Interviewer: What is the target?

Designer: A t-SNARE coiled-coil homology domain-containing protein from Pseudomonadota, possibly just one domain of it. The site is a helical stretch where a hydrophobic stripe runs between charged and polar side chains.

Interviewer: The target sequence is: MTGNVENLILERLRRIDQQLGDLRGDVQDLKIRMTAVEEHLVSLQTSLVGLNSRMDRFDERLSRVERRLDLTDHQ

The starting design, an 89-residue minibinder, is: SNLEEILKAIKKLINEIVAKVVSRALDAYSDLVEAIEKGSDSVKDELRKAKRAVRFARRTVRRLIRALKTSKTLKELLEKVKAIKAEVD

Here is the predicted structure of the unmutated complex.
Amino acid sequence: MTGNVENLILERLRRIDQQLGDLRGDVQDLKIRMTAVEEHLVSLQTSLVGLNSRMDRFDERLSRVERRLDLTDHQ
Amino acid sequence: SNLEEILKAIKKLINEIVAKVVSRALDAYSDLVEAIEKGSDSVKDELRKAKRAVRFARRTVRRLIRALKTSKTLKELLEKVKAIKAEVD
Repeated sequence: MTGNVENLILERLRRIDQQLGDLRGDVQDLKIRMTAVEEHLVSLQTSLVGLNSRMDRFDERLSRVERRLDLTDHQ
Repeated sequence: SNLEEILKAIKKLINEIVAKVVSRALDAYSDLVEAIEKGSDSVKDELRKAKRAVRFARRTVRRLIRALKTSKTLKELLEKVKAIKAEVD
């Protein structure tokens, strides 16, 4: 029979692991919402003639944010 | 444009906040697993540290989500994100 302390440790580890999974979901939700903000800005910028270079930099920076969030996700 | 500069600042801050709190949570989880594998006397303290770090990361990310959902302007969003950054630092 395993001891009560060992069982409590494993149960708490499982709860922490579940919370890390929930954190991954929360980060994914944040990514989706940030993409929606970027899409809104892109719509505004279609009325800003001659700003192609700023649009490229914006897209590149958003991609770096998405990669950084993916790199920090629990796997 | 001014909106692009504000969004740039928001993206930078969100990235810094998330990287910091997720990294802290993952590091605390790794320390806990290591303490368990070694049978360390510190396992109980590492459990508390990991629980705290993961809960803080979740609360912080959810506050960012709420800021994105409730802010009416990018300036308002920036101010909320700055406040969250200050609490994480």

How do they meet?

Designer: Two binder helices lie along the target from I9 to Q45. All structures and binding effects here are computed, and would take experiments to confirm.

Interviewer: Each trial mutates the current lead, initially the starting binder. With K to E at position 51, is predicted binding stronger or weaker?

Designer: Much stronger. The lysine only grazes target I16, whereas glutamate rests against it and forms a salt bridge with target R12. Opposite charges probably suit this spot better. This becomes the current lead.

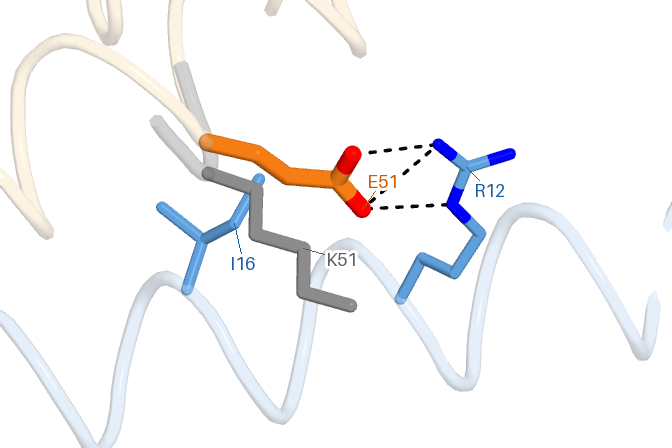
K to E at position 51, with the old side chain gray, the new orange, and target R12 and I16 blue. Throughout, dashed lines are the polar contacts of just the one model drawn; the text follows the consensus of the predictions, so the two can differ.

Interviewer: Is A to R at position 57 predicted to give a better binder?

Designer: No, a worse one. Alanine sits against target L23, which arginine hardly reaches, and binder Y29 loses target L13. A long, charged side chain seems ill suited to this hydrophobic spot. Alanine stays.

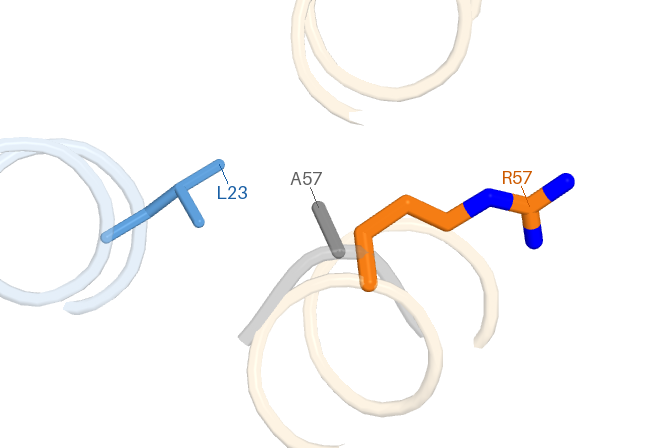
A to R at position 57, beside target L23.

Interviewer: Rate K to Q at position 11: helps, hurts, or neutral?

Designer: It hurts predicted binding. Both side chains touch target M34, but the salt bridge to target E38 becomes a hydrogen bond. The charge likely matters, and lysine stays.

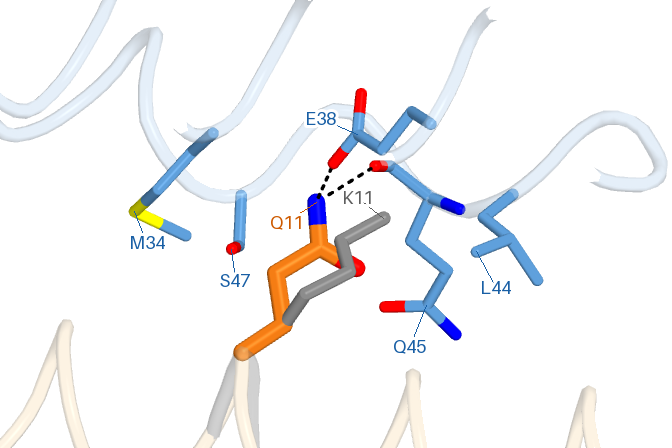
K to Q at position 11 near target M34 and E38, with the old binder overlaid on the new pose.

Interviewer: Does E to I at position 51, with L to D at position 68, improve binding?

Designer: No, predicted binding is far worse, and the pair is dropped. No reliable pose emerges, so I can only infer why: it removes the glutamate bridging to target R12, and puts a charge where leucine meets target L30 and R33.

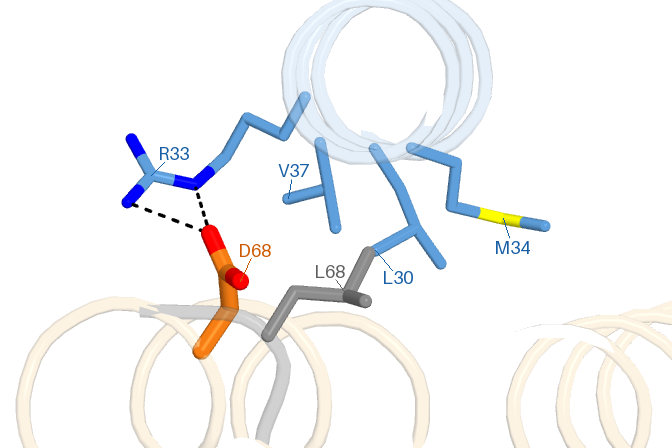
L to D at position 68, near target L30 and R33.

Interviewer: Should I expect L to E at position 3, with V to I at position 54, to change binding?

Designer: Expect a change for the worse, so neither is kept. Position 3 lets go of target L41. Isoleucine retains valine's contacts with target Q19 and L20, but binder R58 loses Q19. Either mutation could be responsible.

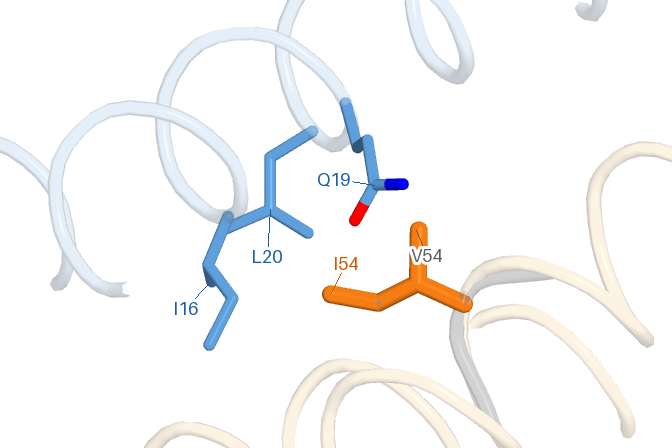
V to I at position 54 near target I16, Q19 and L20, with the old binder overlaid on the new pose.

Interviewer: R to I at position 58: stronger or weaker?

Designer: Neither; predicted about equal, so arginine stays. Salt bridges to target D22 and D26 disappear, but isoleucine still touches target Q19 and L23. Binder R62 now meets D26, perhaps compensating.

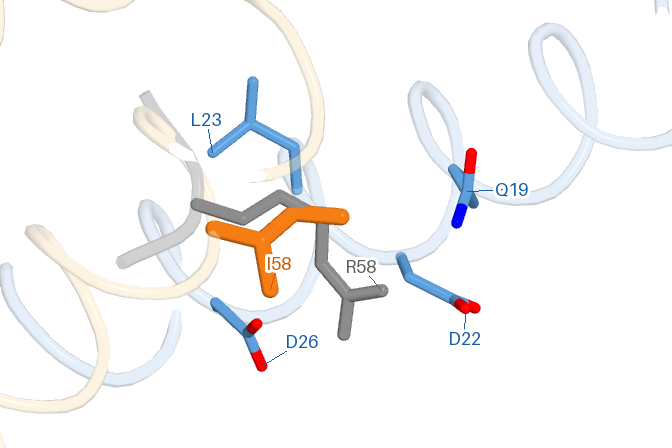
R to I at position 58, beside target Q19, D22, L23 and D26.

Interviewer: Is I to D at position 36, with V to Y at position 54, predicted to bind better?

Designer: No, far worse, with no trustworthy pose, and both are discarded. A charge beside target L13 may be costly, or tyrosine may crowd target Q19 and L20, where valine fits.

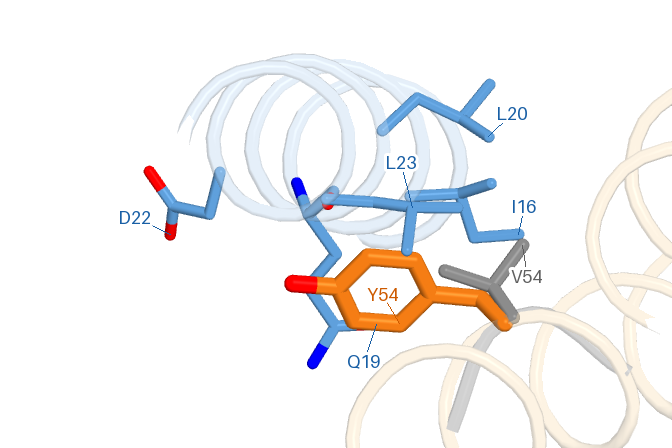
V to Y at position 54 near target Q19 and L20, overlaid on the earlier pose.

Interviewer: How do you rate V to A at position 43, with E to K at position 51?

Designer: The pair hurts predicted binding badly and is dropped. The pose is uncertain, but lysine undoes the earlier gain beside target R12. Shrinking the valine that touches target I9 may add to the damage.

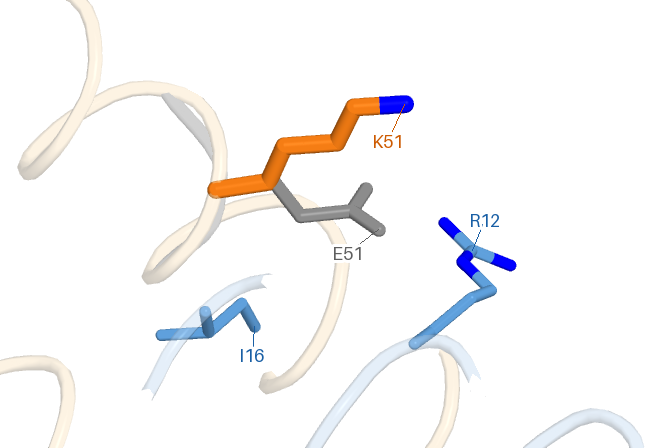
E to K at position 51 near target R12 and I16, overlaid on the earlier pose.

Interviewer: Does binding go up with I to F at position 14 and L to A at position 47?

Designer: No, it is predicted to fall sharply, so the current lead stands. Phenylalanine keeps target L30 and adds M34, while alanine only brushes target R12, where leucine rests firmly. Lost packing is a plausible cause, though the mutations are not separated.

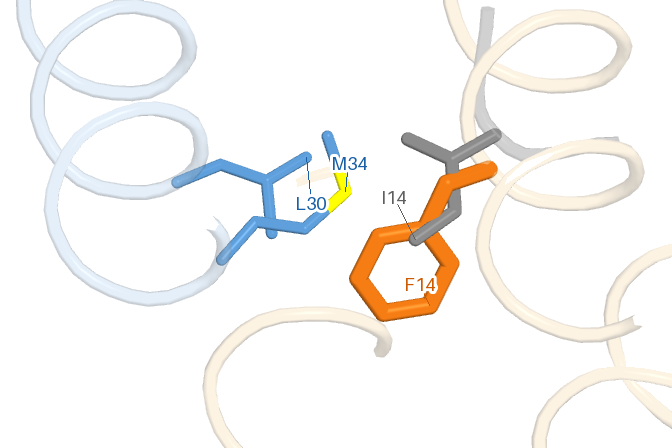
I to F at position 14, beside target L30 and M34.

Interviewer: Should E to L at position 4, with L to F at position 7, leave binding intact or change it?

Designer: Change it for the better, by prediction. Glutamate has no stable contact in the current lead, whereas binder L4 reaches target V42. Binder F7 adds target V37 to M34, E38 and L41. Broader hydrophobic coverage probably helps, and both carry forward.

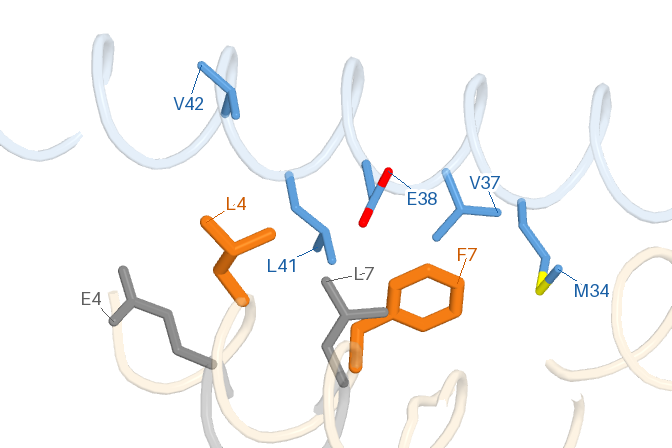
E to L at position 4 and L to F at position 7, beside target M34, V37, E38, L41 and V42.

Interviewer: And F back to L at position 7 alone: stronger or weaker?

Designer: Predicted weaker. Leucine holds target E38 and L41 but loses M34 and V37. This isolates an advantage of phenylalanine over leucine, so it stays.

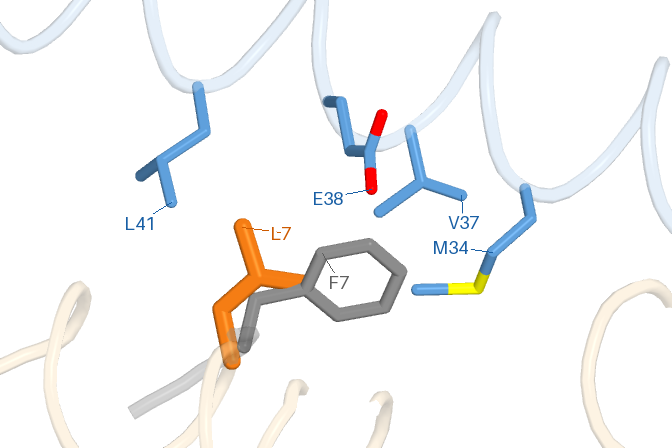
F to L at position 7, beside target M34, V37, E38 and L41.

Interviewer: Is Y to R at position 29, with K to E at position 44, predicted to be better?

Designer: Yes, and both join the current lead. Tyrosine lies against target L13, I16 and L20; arginine keeps L20 and forms a salt bridge with target D17. Position 44, previously without a lasting partner, bridges to target R12. Either charge pairing could explain the gain.

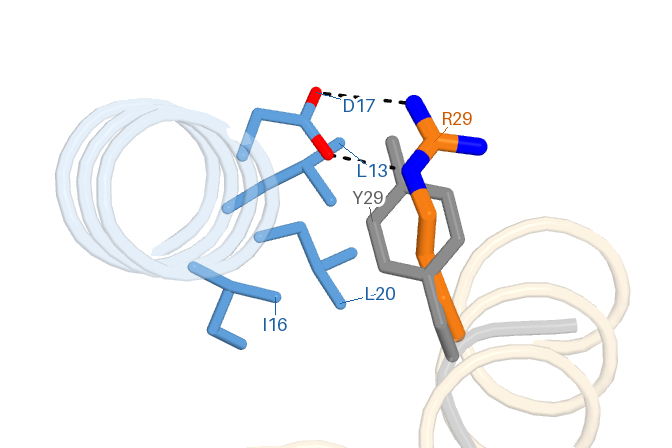
Y to R at position 29, beside target L13, I16, D17 and L20.

Interviewer: Rate S to A at position 30.

Designer: Predicted neutral. Neither side chain engages the target consistently, and serine stays.

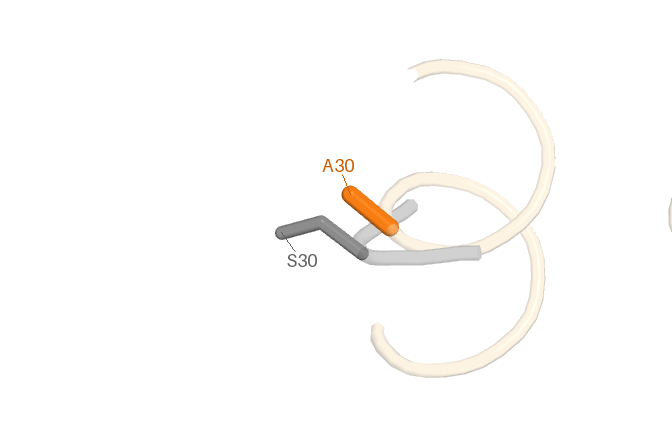
S to A at position 30, with no target residue close enough to draw.

Interviewer: Does L to D at position 3 improve binding?

Designer: No, computed binding stays about the same. Both side chains merely skim target L41, and leucine remains.

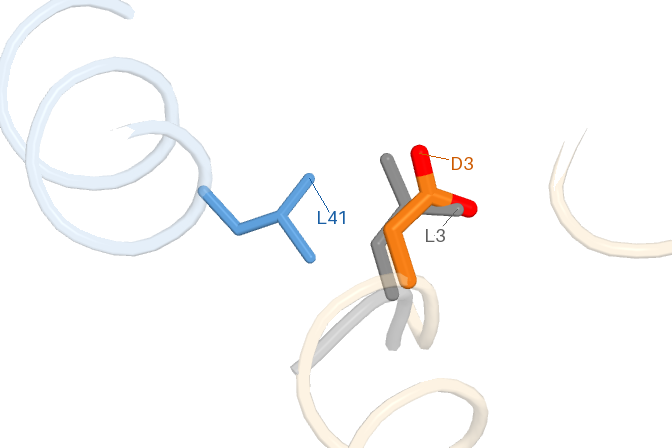
L to D at position 3, near target L41.

Interviewer: Should I expect a change from I to V at position 14, with V to R at position 54?

Designer: Expect binding to stay roughly intact; neither is adopted. Position 14 still touches target L30 and M34. Arginine keeps target Q19 and L20 and adds a hydrogen bond to Q19, perhaps offsetting packing lost elsewhere.

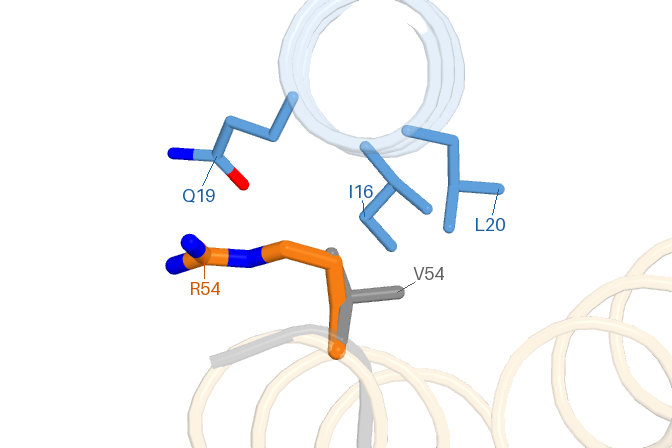
V to R at position 54, beside target I16, Q19 and L20.

Interviewer: I to V at position 10: stronger or weaker?

Designer: About equal in the prediction. Neither residue has a persistent target contact, so the trim seems harmless. Isoleucine stays.

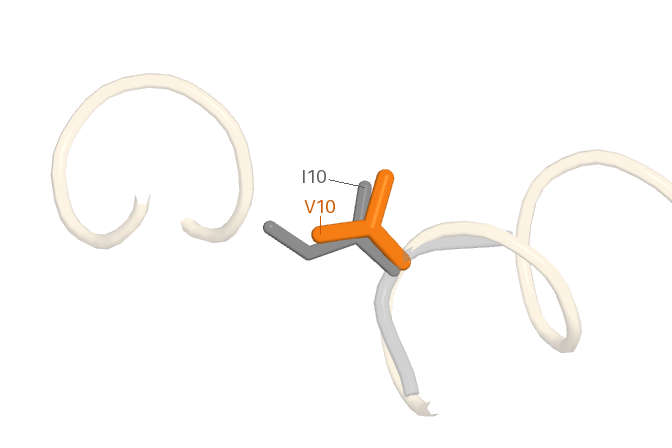
I to V at position 10, with no target residue close enough to draw.

Interviewer: Is F to T at position 7, with I to V at position 14, predicted to be better?

Designer: No, comparable, and neither is kept. Threonine retains only target L41, and valine only target L30. Binder I10 and L68 pick up target M34, but the contacts don't clearly explain why this pair is tolerated when leucine at position 7 is not.

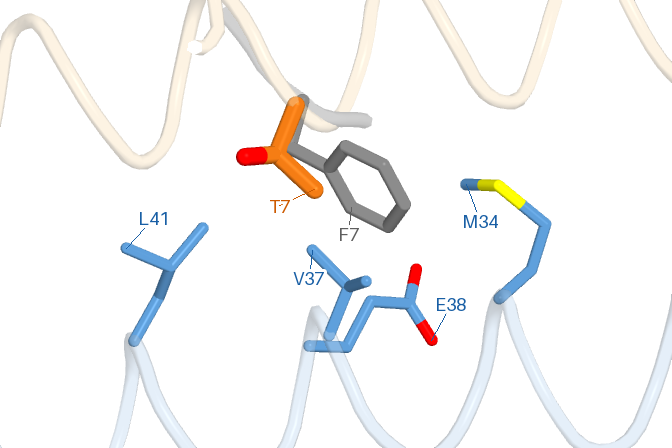
F to T at position 7, beside target M34, V37, E38 and L41.

Interviewer: Which design is best overall?

Designer: The one carrying L4, F7, R29, E44 and E51. It is predicted to bind far better than the start, with a confidently modelled interface.

Its sequence is: SNLLEIFKAIKKLINEIVAKVVSRALDARSDLVEAIEKGSDSVEDELRKAERAVRFARRTVRRLIRALKTSKTLKELLEKVKAIKAEVD

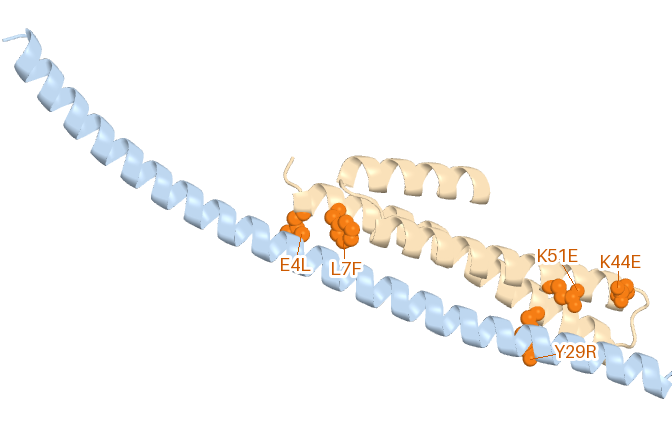
The final complex, with the target pale blue, the binder pale orange, and side chains changed from the start as orange spheres.

Interviewer: So what does this target want from a binder?

Designer: The predictions favor covering its hydrophobic stripe and matching the charges alongside. Binder E51 opposite target R12 has the clearest support, followed by binder K11 opposite target E38. Binder R29 and E44 help as a pair, facing target D17 and R12.

For packing, they favor binder L4 and F7 near target V37, L41 and V42, although the ring is not indispensable, and a small residue at position 57. Positions 10 and 30 tolerate modest changes, and position 58 can do without its salt bridges.

They disfavor lysine at binder position 51, arginine at 57 and glutamine at 11. On evidence from paired mutations only, they also favor keeping binder I36, L47 and L68, and avoiding aspartate against the stripe or aromatic rings at positions 14 and 54.